The target is a ligand-binding SRPBCC domain-containing protein from Micrococcales. Its site combines a leucine-rich helical stretch, loops bearing phenylalanine and proline, and strands where arginines lie among nonpolar residues.

Target sequence: MTQLIVLDTVFDAPIAEVCALSLSVNLHLDSMTHHREKVIAGRTTGHFVEGDVVTWSARHFGLPLRLTIRIFDVDAPHRFADEQVRGPFAAYHHEHLFTEIDGRTHMQDRLTIAAPFGPLGRLAEKLFLRRYIQTLLEERNAALISSLRPEQR

The starting design was a helical minibinder of 64 residues: VKMLRQFASLIDKIFFSKDPEERAAALRAFKKLFLRAIARNNIANGELSPEEEREREREYERFQ

Predicted complex (target, then binder):
């Protein structure tokens, strides 16, 4: 059984800007500074494109973990997806969906995950992992919101 | 087998201990042990041989 995490975020910004920023390598790294995330392989700057494969390393609970993802189904500015090629999950798939409603951009994240190790993994999901992953996604989305706000300084 | 016994002890404390501090400590320990199990068995480092993966795990243990 997989866990589905759905987040909805509204931006007062053009859909093309929101989607482009969501594909920014530097935004992702900035959102994960508390986890000391870095690119081990793949694109290190700019924006992800269809077919990109990137390997991240970041600290979680004091452990350096690696995750390799592929970017696919890119249809900017409306959607893109990423999925685990190699990593700590038994399943990992993330859809990013964008629509313009009443002059604002609505973004939906649909993140499907499953922990490894069968029943023990199911227990870990319930005890801590689902909430932890949701918090990481919320941090990323807060960084998107912050980056799209005008700054006078 | 040893790891399974560790998990069983922590699970027992998480669900059945009457002491809130013991439950919280057991949950923190469960998180660490689970992620350590992932790192030891981690296909995320599948660009490394099994020997190389064990060496990274030993390095990690030294930094704990």
């Amino acid at each position: 059984m997989t866990q589905l995490i759905v987040l909805d975020t509204v931006f007062d910004a053009p859909i093309a800007e929101v989607c482009a920023l969501s594909l920014s390598v530097n935004l992702h790294l900035d959102s994960m500074t508390h986890h000391r995330e870095k690119v081990i392989a793949g694109r290190t700057t700019g924006h992800f494109v269809e077919g990109d494969v990137v390997t991240w390393s970041a600290r979680h609970f004091g452990l350096p973990l690696r995750l390799t993802i592929r970017i696919f189904d890119v249809d900017a500015p409306h959607r893109f997806a990423d999925e685990q090629v190699r990593g700590p999950f038994a399943a990992y798939h993330h859809e990013h969906l964008f629509t313009e409603i009443d002059g604002r951009t609505h973004m939906q994240d649909r993140l499907t995950i499953a922990a490894p190790f069968g029943p023990l993994g199911r227990l870990a999901e319930k005890l801590f992992l689902r909430r932890y992953i949701q918090t990481l996604l919320e941090e990323r989305n807060a960084a998107l919101i912050s980056s799209l706000r005008p700054e006078q300084r | 087998v040893k790891m399974l016994r560790q998990f069983a002890s922590l699970i027992d404390k998480i669900f059945f201990s009457k002491d809130p501090e013991e439950r919280a400590a057991a949950l923190r320990a469960f998180k660490k042990l689970f992620l350590r199990a992932i790192a030891r068995n981690n296909i995320a480092n599948g660009e490394l041989s099994p020997e190389e993966e064990r060496e990274r795990e030993r390095e990690y243990e030294r930094f704990q």

All structures and outcomes here were computed, not measured, with each variant judged at its predicted interface. Every trial was compared with the working design, meaning the best variant up to that point.

Trial 1, K31N, underperformed the starting design in silico. Lys31, in the binder's second helix, lay against target Phe128, and asparagine kept that contact while binder Phe34 added one with target Pro116. The contacts do not explain the loss, though lysine's longer hydrocarbon stem may cover an aromatic ring better.

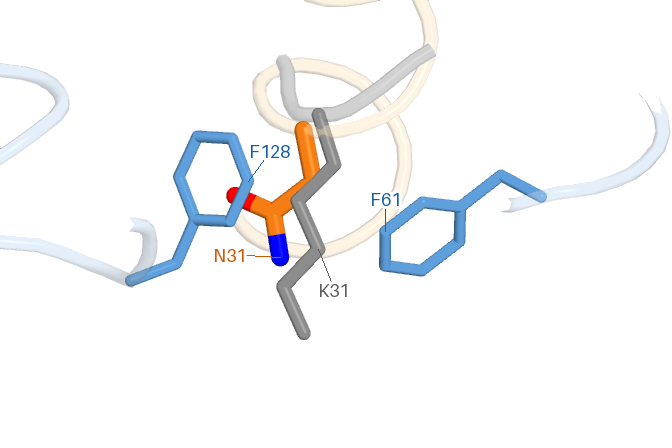
K31N beside target Phe61 and Phe128, with the old side chain in gray, the new one in orange and target residues in blue. In every panel, a dashed line is a polar contact in that particular model; the text follows the consensus of the predictions, so the two can differ.

In trial 2, F34Y was predicted to be neutral. Binder Phe34 nestled among target Ala115, Phe117, Leu120, Gly121, Ala124 and Phe128. Tyrosine packed against target Pro116 and hydrogen-bonded to its backbone, but lost Ala115 and Phe128. The gain and loss plausibly cancelled, and phenylalanine stayed.

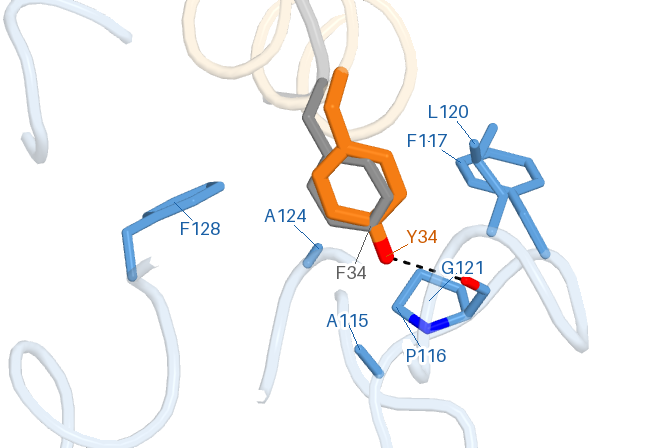
F34Y among target Pro116, Phe117, Leu120 and Phe128.

Predicted affinity fell sharply with F30R in trial 3. Phe30, in the binder's second helix, had covered target Leu120, Ala124, Leu127 and Phe128, whereas the arginine variant could not be placed reliably. This nonpolar patch probably offers nothing to compensate for burying a charge.

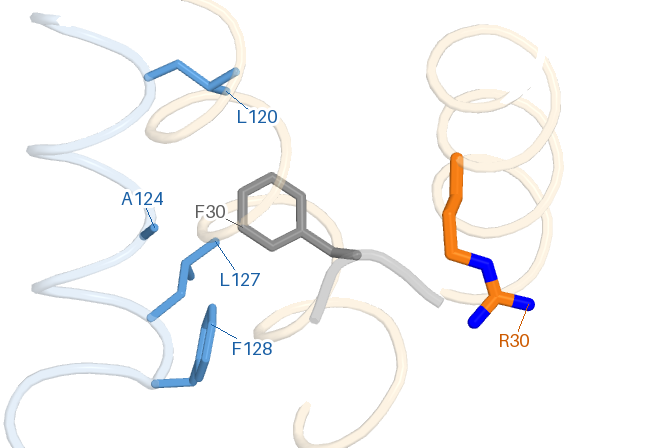
F30R, laid onto the working design's pose, with target Leu120, Ala124, Leu127 and Phe128.

Trial 4, A37M, left predicted affinity about the same. Both side chains touched target Phe117, and binder Leu48 picked up a contact with target Arg66. Position 37 appeared to have room for a longer side chain without rewarding it, and the mutation was not kept.

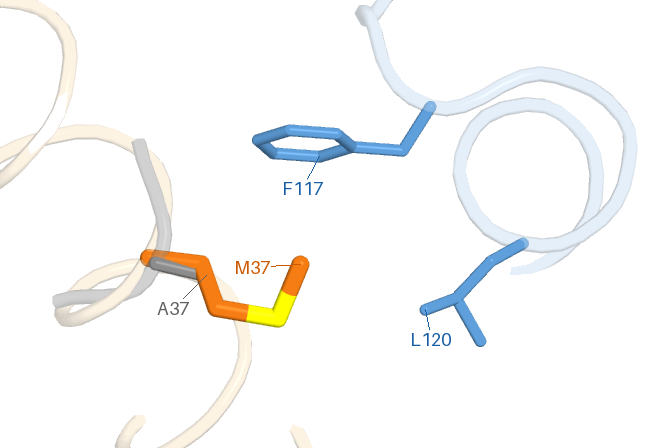
A37M near target Phe117 and Leu120.

A44L, in trial 5, performed on a par with the working design in silico and was set aside. Neither residue at this position of the second helix engaged the target consistently, so the extra hydrophobic surface presumably went unused.

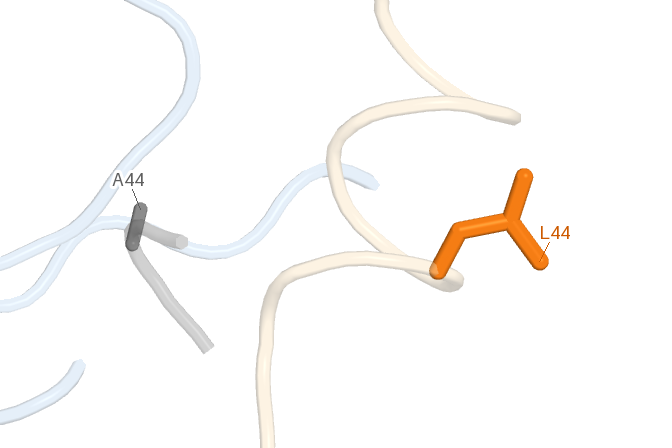
A44L, with the old binder laid onto the new pose and no target residue close enough to draw.

Trial 6, A39E/A44S, was predicted to weaken binding greatly. Binder Ala39 had grazed target Leu65, Ala44 had no stable partner, and the variant yielded no trustworthy pose. A glutamate beside that leucine is the likelier cause, since position 44 had tolerated a change, but neither mutation was tested alone.

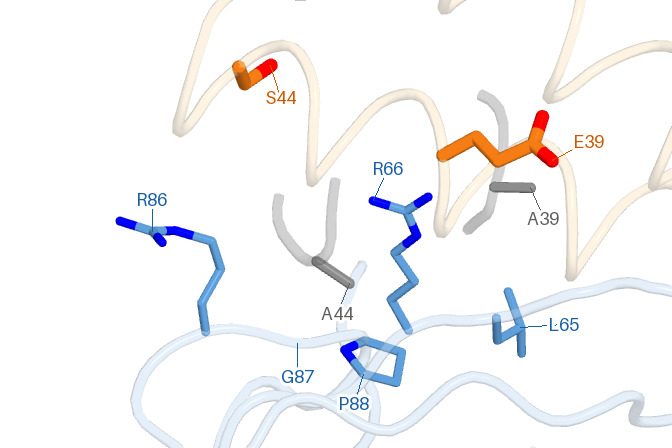
A39E/A44S, laid onto the working design's pose, near target Leu65, Arg66, Arg86 and Pro88.

The S17T/A44D pair of trial 7 was predicted to be neutral and was not retained. Binder position 17, in a loop, and position 44 lacked persistent target contacts both before and after. Tolerance of aspartate as well as leucine suggested that position 44 contributes little.

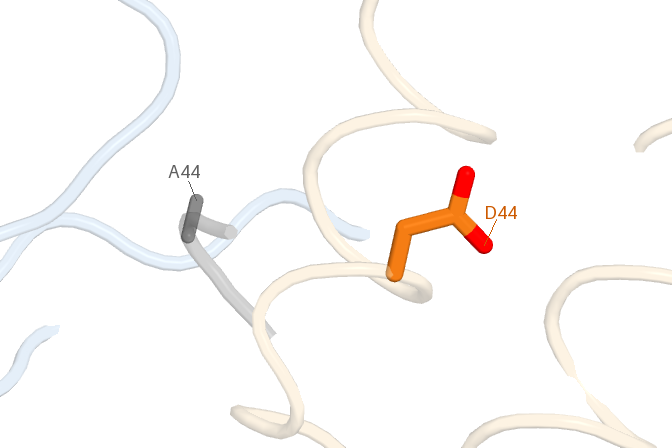
A44D, with the old binder superposed on the new pose and no target residue within drawing range.

In trial 8, F30I/A37W underperformed by a wide margin in silico. No dependable pose remained to compare with the packing of binder Phe30 on the target's helical patch and Ala37 on target Phe117. Isoleucine may have covered too little of the patch, or tryptophan may have crowded Phe117; the pair cannot distinguish these possibilities.

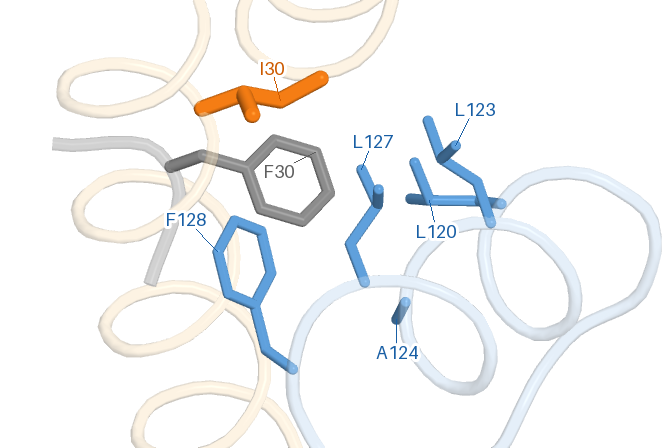
F30I with target Leu120, Leu123, Ala124, Leu127 and Phe128.

Trial 9, L35M, was predicted to strengthen binding and became the working design. Leu35, in the binder's second helix, had rested on target Phe61, while methionine reached both Phe61 and Phe128. Its flexible, unbranched side chain probably spans the two rings more easily, and sulfur often interacts favorably with aromatics.

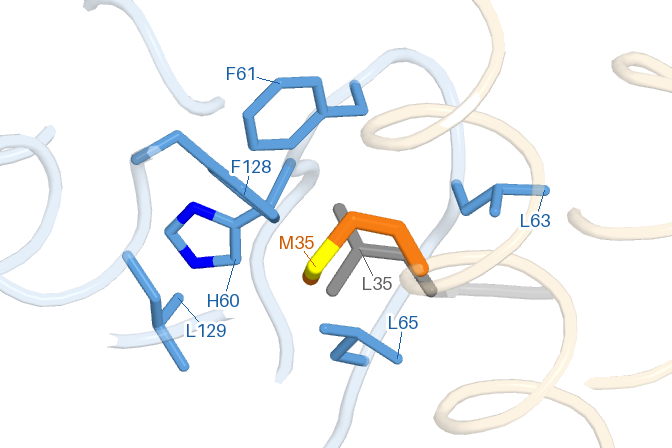
L35M among target Phe61, Leu63, Leu65 and Phe128.

With E53L in trial 10, predicted affinity held steady. Glu53, in the binder's third helix, had no consistent target contact. Leucine only brushed target Val85 and Arg86 in a shifted pose, apparently too lightly to matter, and glutamate was retained.

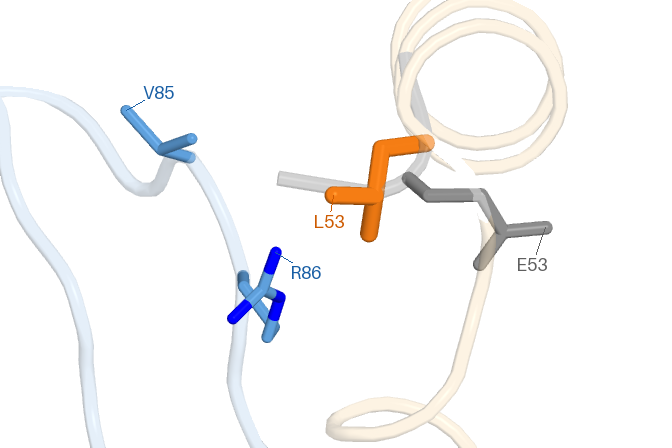
E53L near target Val85 and Arg86, with the old binder laid onto the new pose.

Trial 11, E47H, roughly matched the working design in silico. Glu47, in a binder loop, lay against target Arg86, and histidine touched Arg66 as well. The added contact brought no evident benefit, so the mutation was dropped.

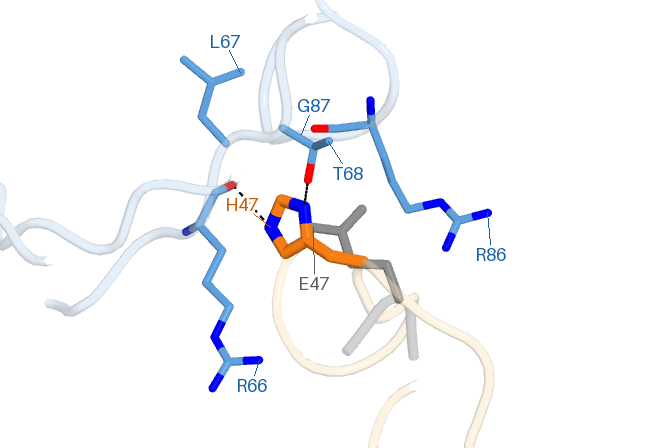
E47H beside target Arg66 and Arg86.

Predicted affinity rose sharply in trial 12 with N42Q/R56V, and both mutations were carried forward. Gln42, in the binder's second helix, preserved asparagine's hydrogen bond to the backbone of target Arg66 but no longer packed against that residue. In the third helix, Arg56 had held a positive charge near the same arginine, whereas valine settled against target Pro64.

Binder Glu52 also gained a salt bridge with target Arg66, a hydrogen bond to Ser57 and packing on Pro64, while binder Ala39 lost contact with target Leu63. Relief of charge repulsion may have let the third helix engage the strands, although the contribution of each mutation was not isolated.

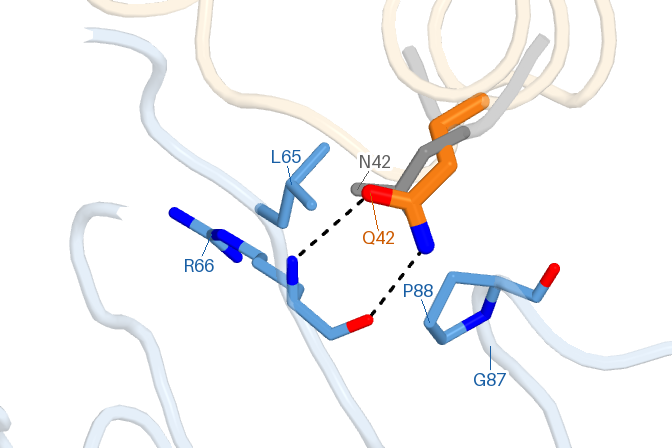
N42Q with target Leu65, Arg66, Gly87 and Pro88.

R36I, in trial 13, was predicted to be beneficial and joined the working design. Arg36, in the binder's second helix, had only skimmed target Leu63. Isoleucine packed against it, and binder Lys32 gained a hydrogen bond to the backbone of target Phe61. A compact nonpolar side chain likely suits this leucine better than a long charged one.

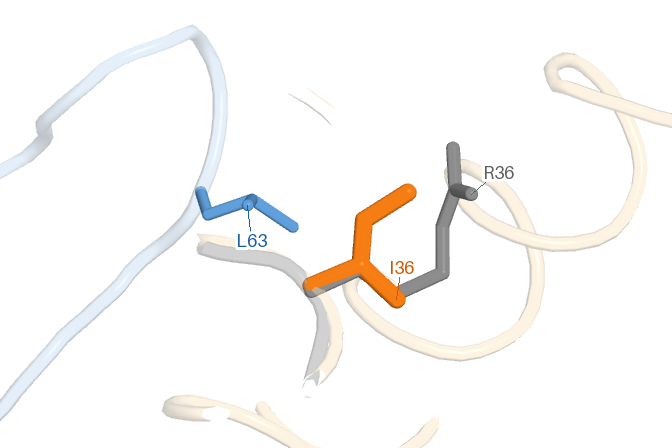
R36I beside target Leu63.

Trial 14, N41Y/Q42Y, was predicted to be deleterious and was rejected. Binder Asn41 had packed against target Phe117, which Tyr41 scarcely reached. Tyr42 kept the hydrogen bond to the backbone of target Arg66 and added packing on Leu65, Gly87 and Pro88.

Elsewhere, binder Phe34, Ile38 and Glu47 gained contacts with target Pro116, Phe117 and Arg66, respectively. However, binder Met35 left target Phe128, and binder Asn45 and Glu52 lost their hydrogen bonds to target Arg86 and Ser57. Accommodating two large rings may have cost more than it returned, but neither can be blamed alone.

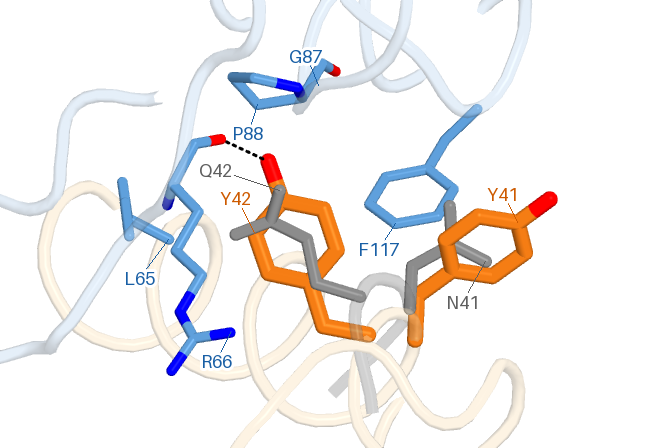
N41Y/Q42Y among target Leu65, Arg66, Gly87, Pro88 and Phe117.

In trial 15, V56D was predicted to weaken binding severely. Binder Val56 had sat against target Leu63 and Pro64. Aspartate kept Pro64 and formed a salt bridge and a backbone hydrogen bond with target Arg59, but binder Glu55 lost its own salt bridge to that arginine. Binder Met35 and Glu52 again lost target Phe128 and Ser57, despite gains at binder Ile38 and Glu47. Taken with the arginine that was once there, this suggested that position 56 prefers a nonpolar side chain to either charge, and valine stayed.

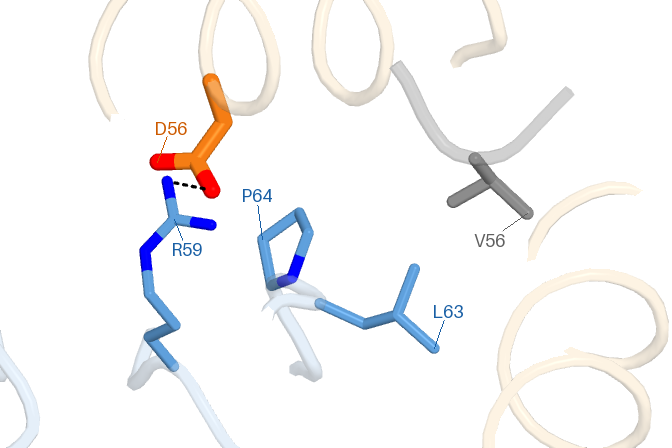
V56D with target Arg59, Leu63 and Pro64, the old binder laid onto the new pose.

Trial 16, L27M, made no appreciable difference to predicted affinity and was not adopted. Both residues reached from the binder's second helix to target Leu127. Unlike at position 35, methionine found no additional partner, which may explain the tie.

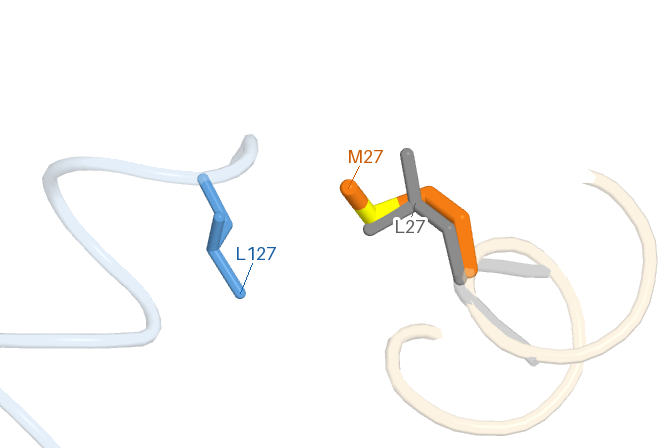
L27M beside target Leu127.

The highest-ranked variant of the series carried L35M/R36I/N42Q/R56V. It far outperformed the starting design in silico, and its interface was predicted with confidence.

Final sequence: VKMLRQFASLIDKIFFSKDPEERAAALRAFKKLFMIAIARNQIANGELSPEEEREVEREYERFQ

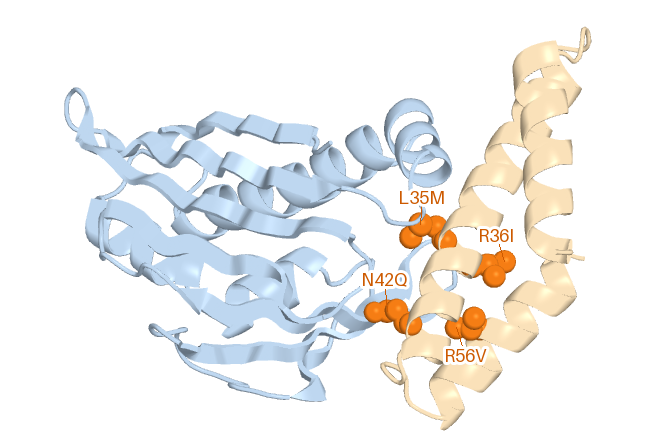
The whole final complex, with the target in pale blue, the binder in pale orange and side chains that differ from the start as orange spheres.

Against this target, the predictions favored a hydrophobic core with aromatic rings at binder positions 30 and 34, covering the target surface from Ala115 to Phe128. Phenylalanine and tyrosine served about equally at 34, while both variants lacking Phe30 fared far worse. Binder Phe7, Ile11, Ile14 and Phe15 lined the target's helical leucines, and Ile38 met target Leu65, Pro88 and Pro116, though none of these binder positions was varied. Around that core, the models favored methionine at 35 to span target Phe61 and Phe128, and isoleucine at 36 against target Leu63. They accepted leucine or methionine at 27 and alanine or methionine at 37.

Along the strands, the favored arrangement had a small nonpolar residue at binder position 56, an amide at 42 bonding to the backbone of target Arg66, and glutamates at 52 and 55 paired with target Arg66 and Arg59. The predictions argued against charge at binder positions 30 and 56, arginine at 36 and paired tyrosines at 41 and 42. Less certainly, they also disfavored glutamate at 39 and tryptophan at 37. The mutations tried at 17, 44, 47 and 53 offered no predicted gain.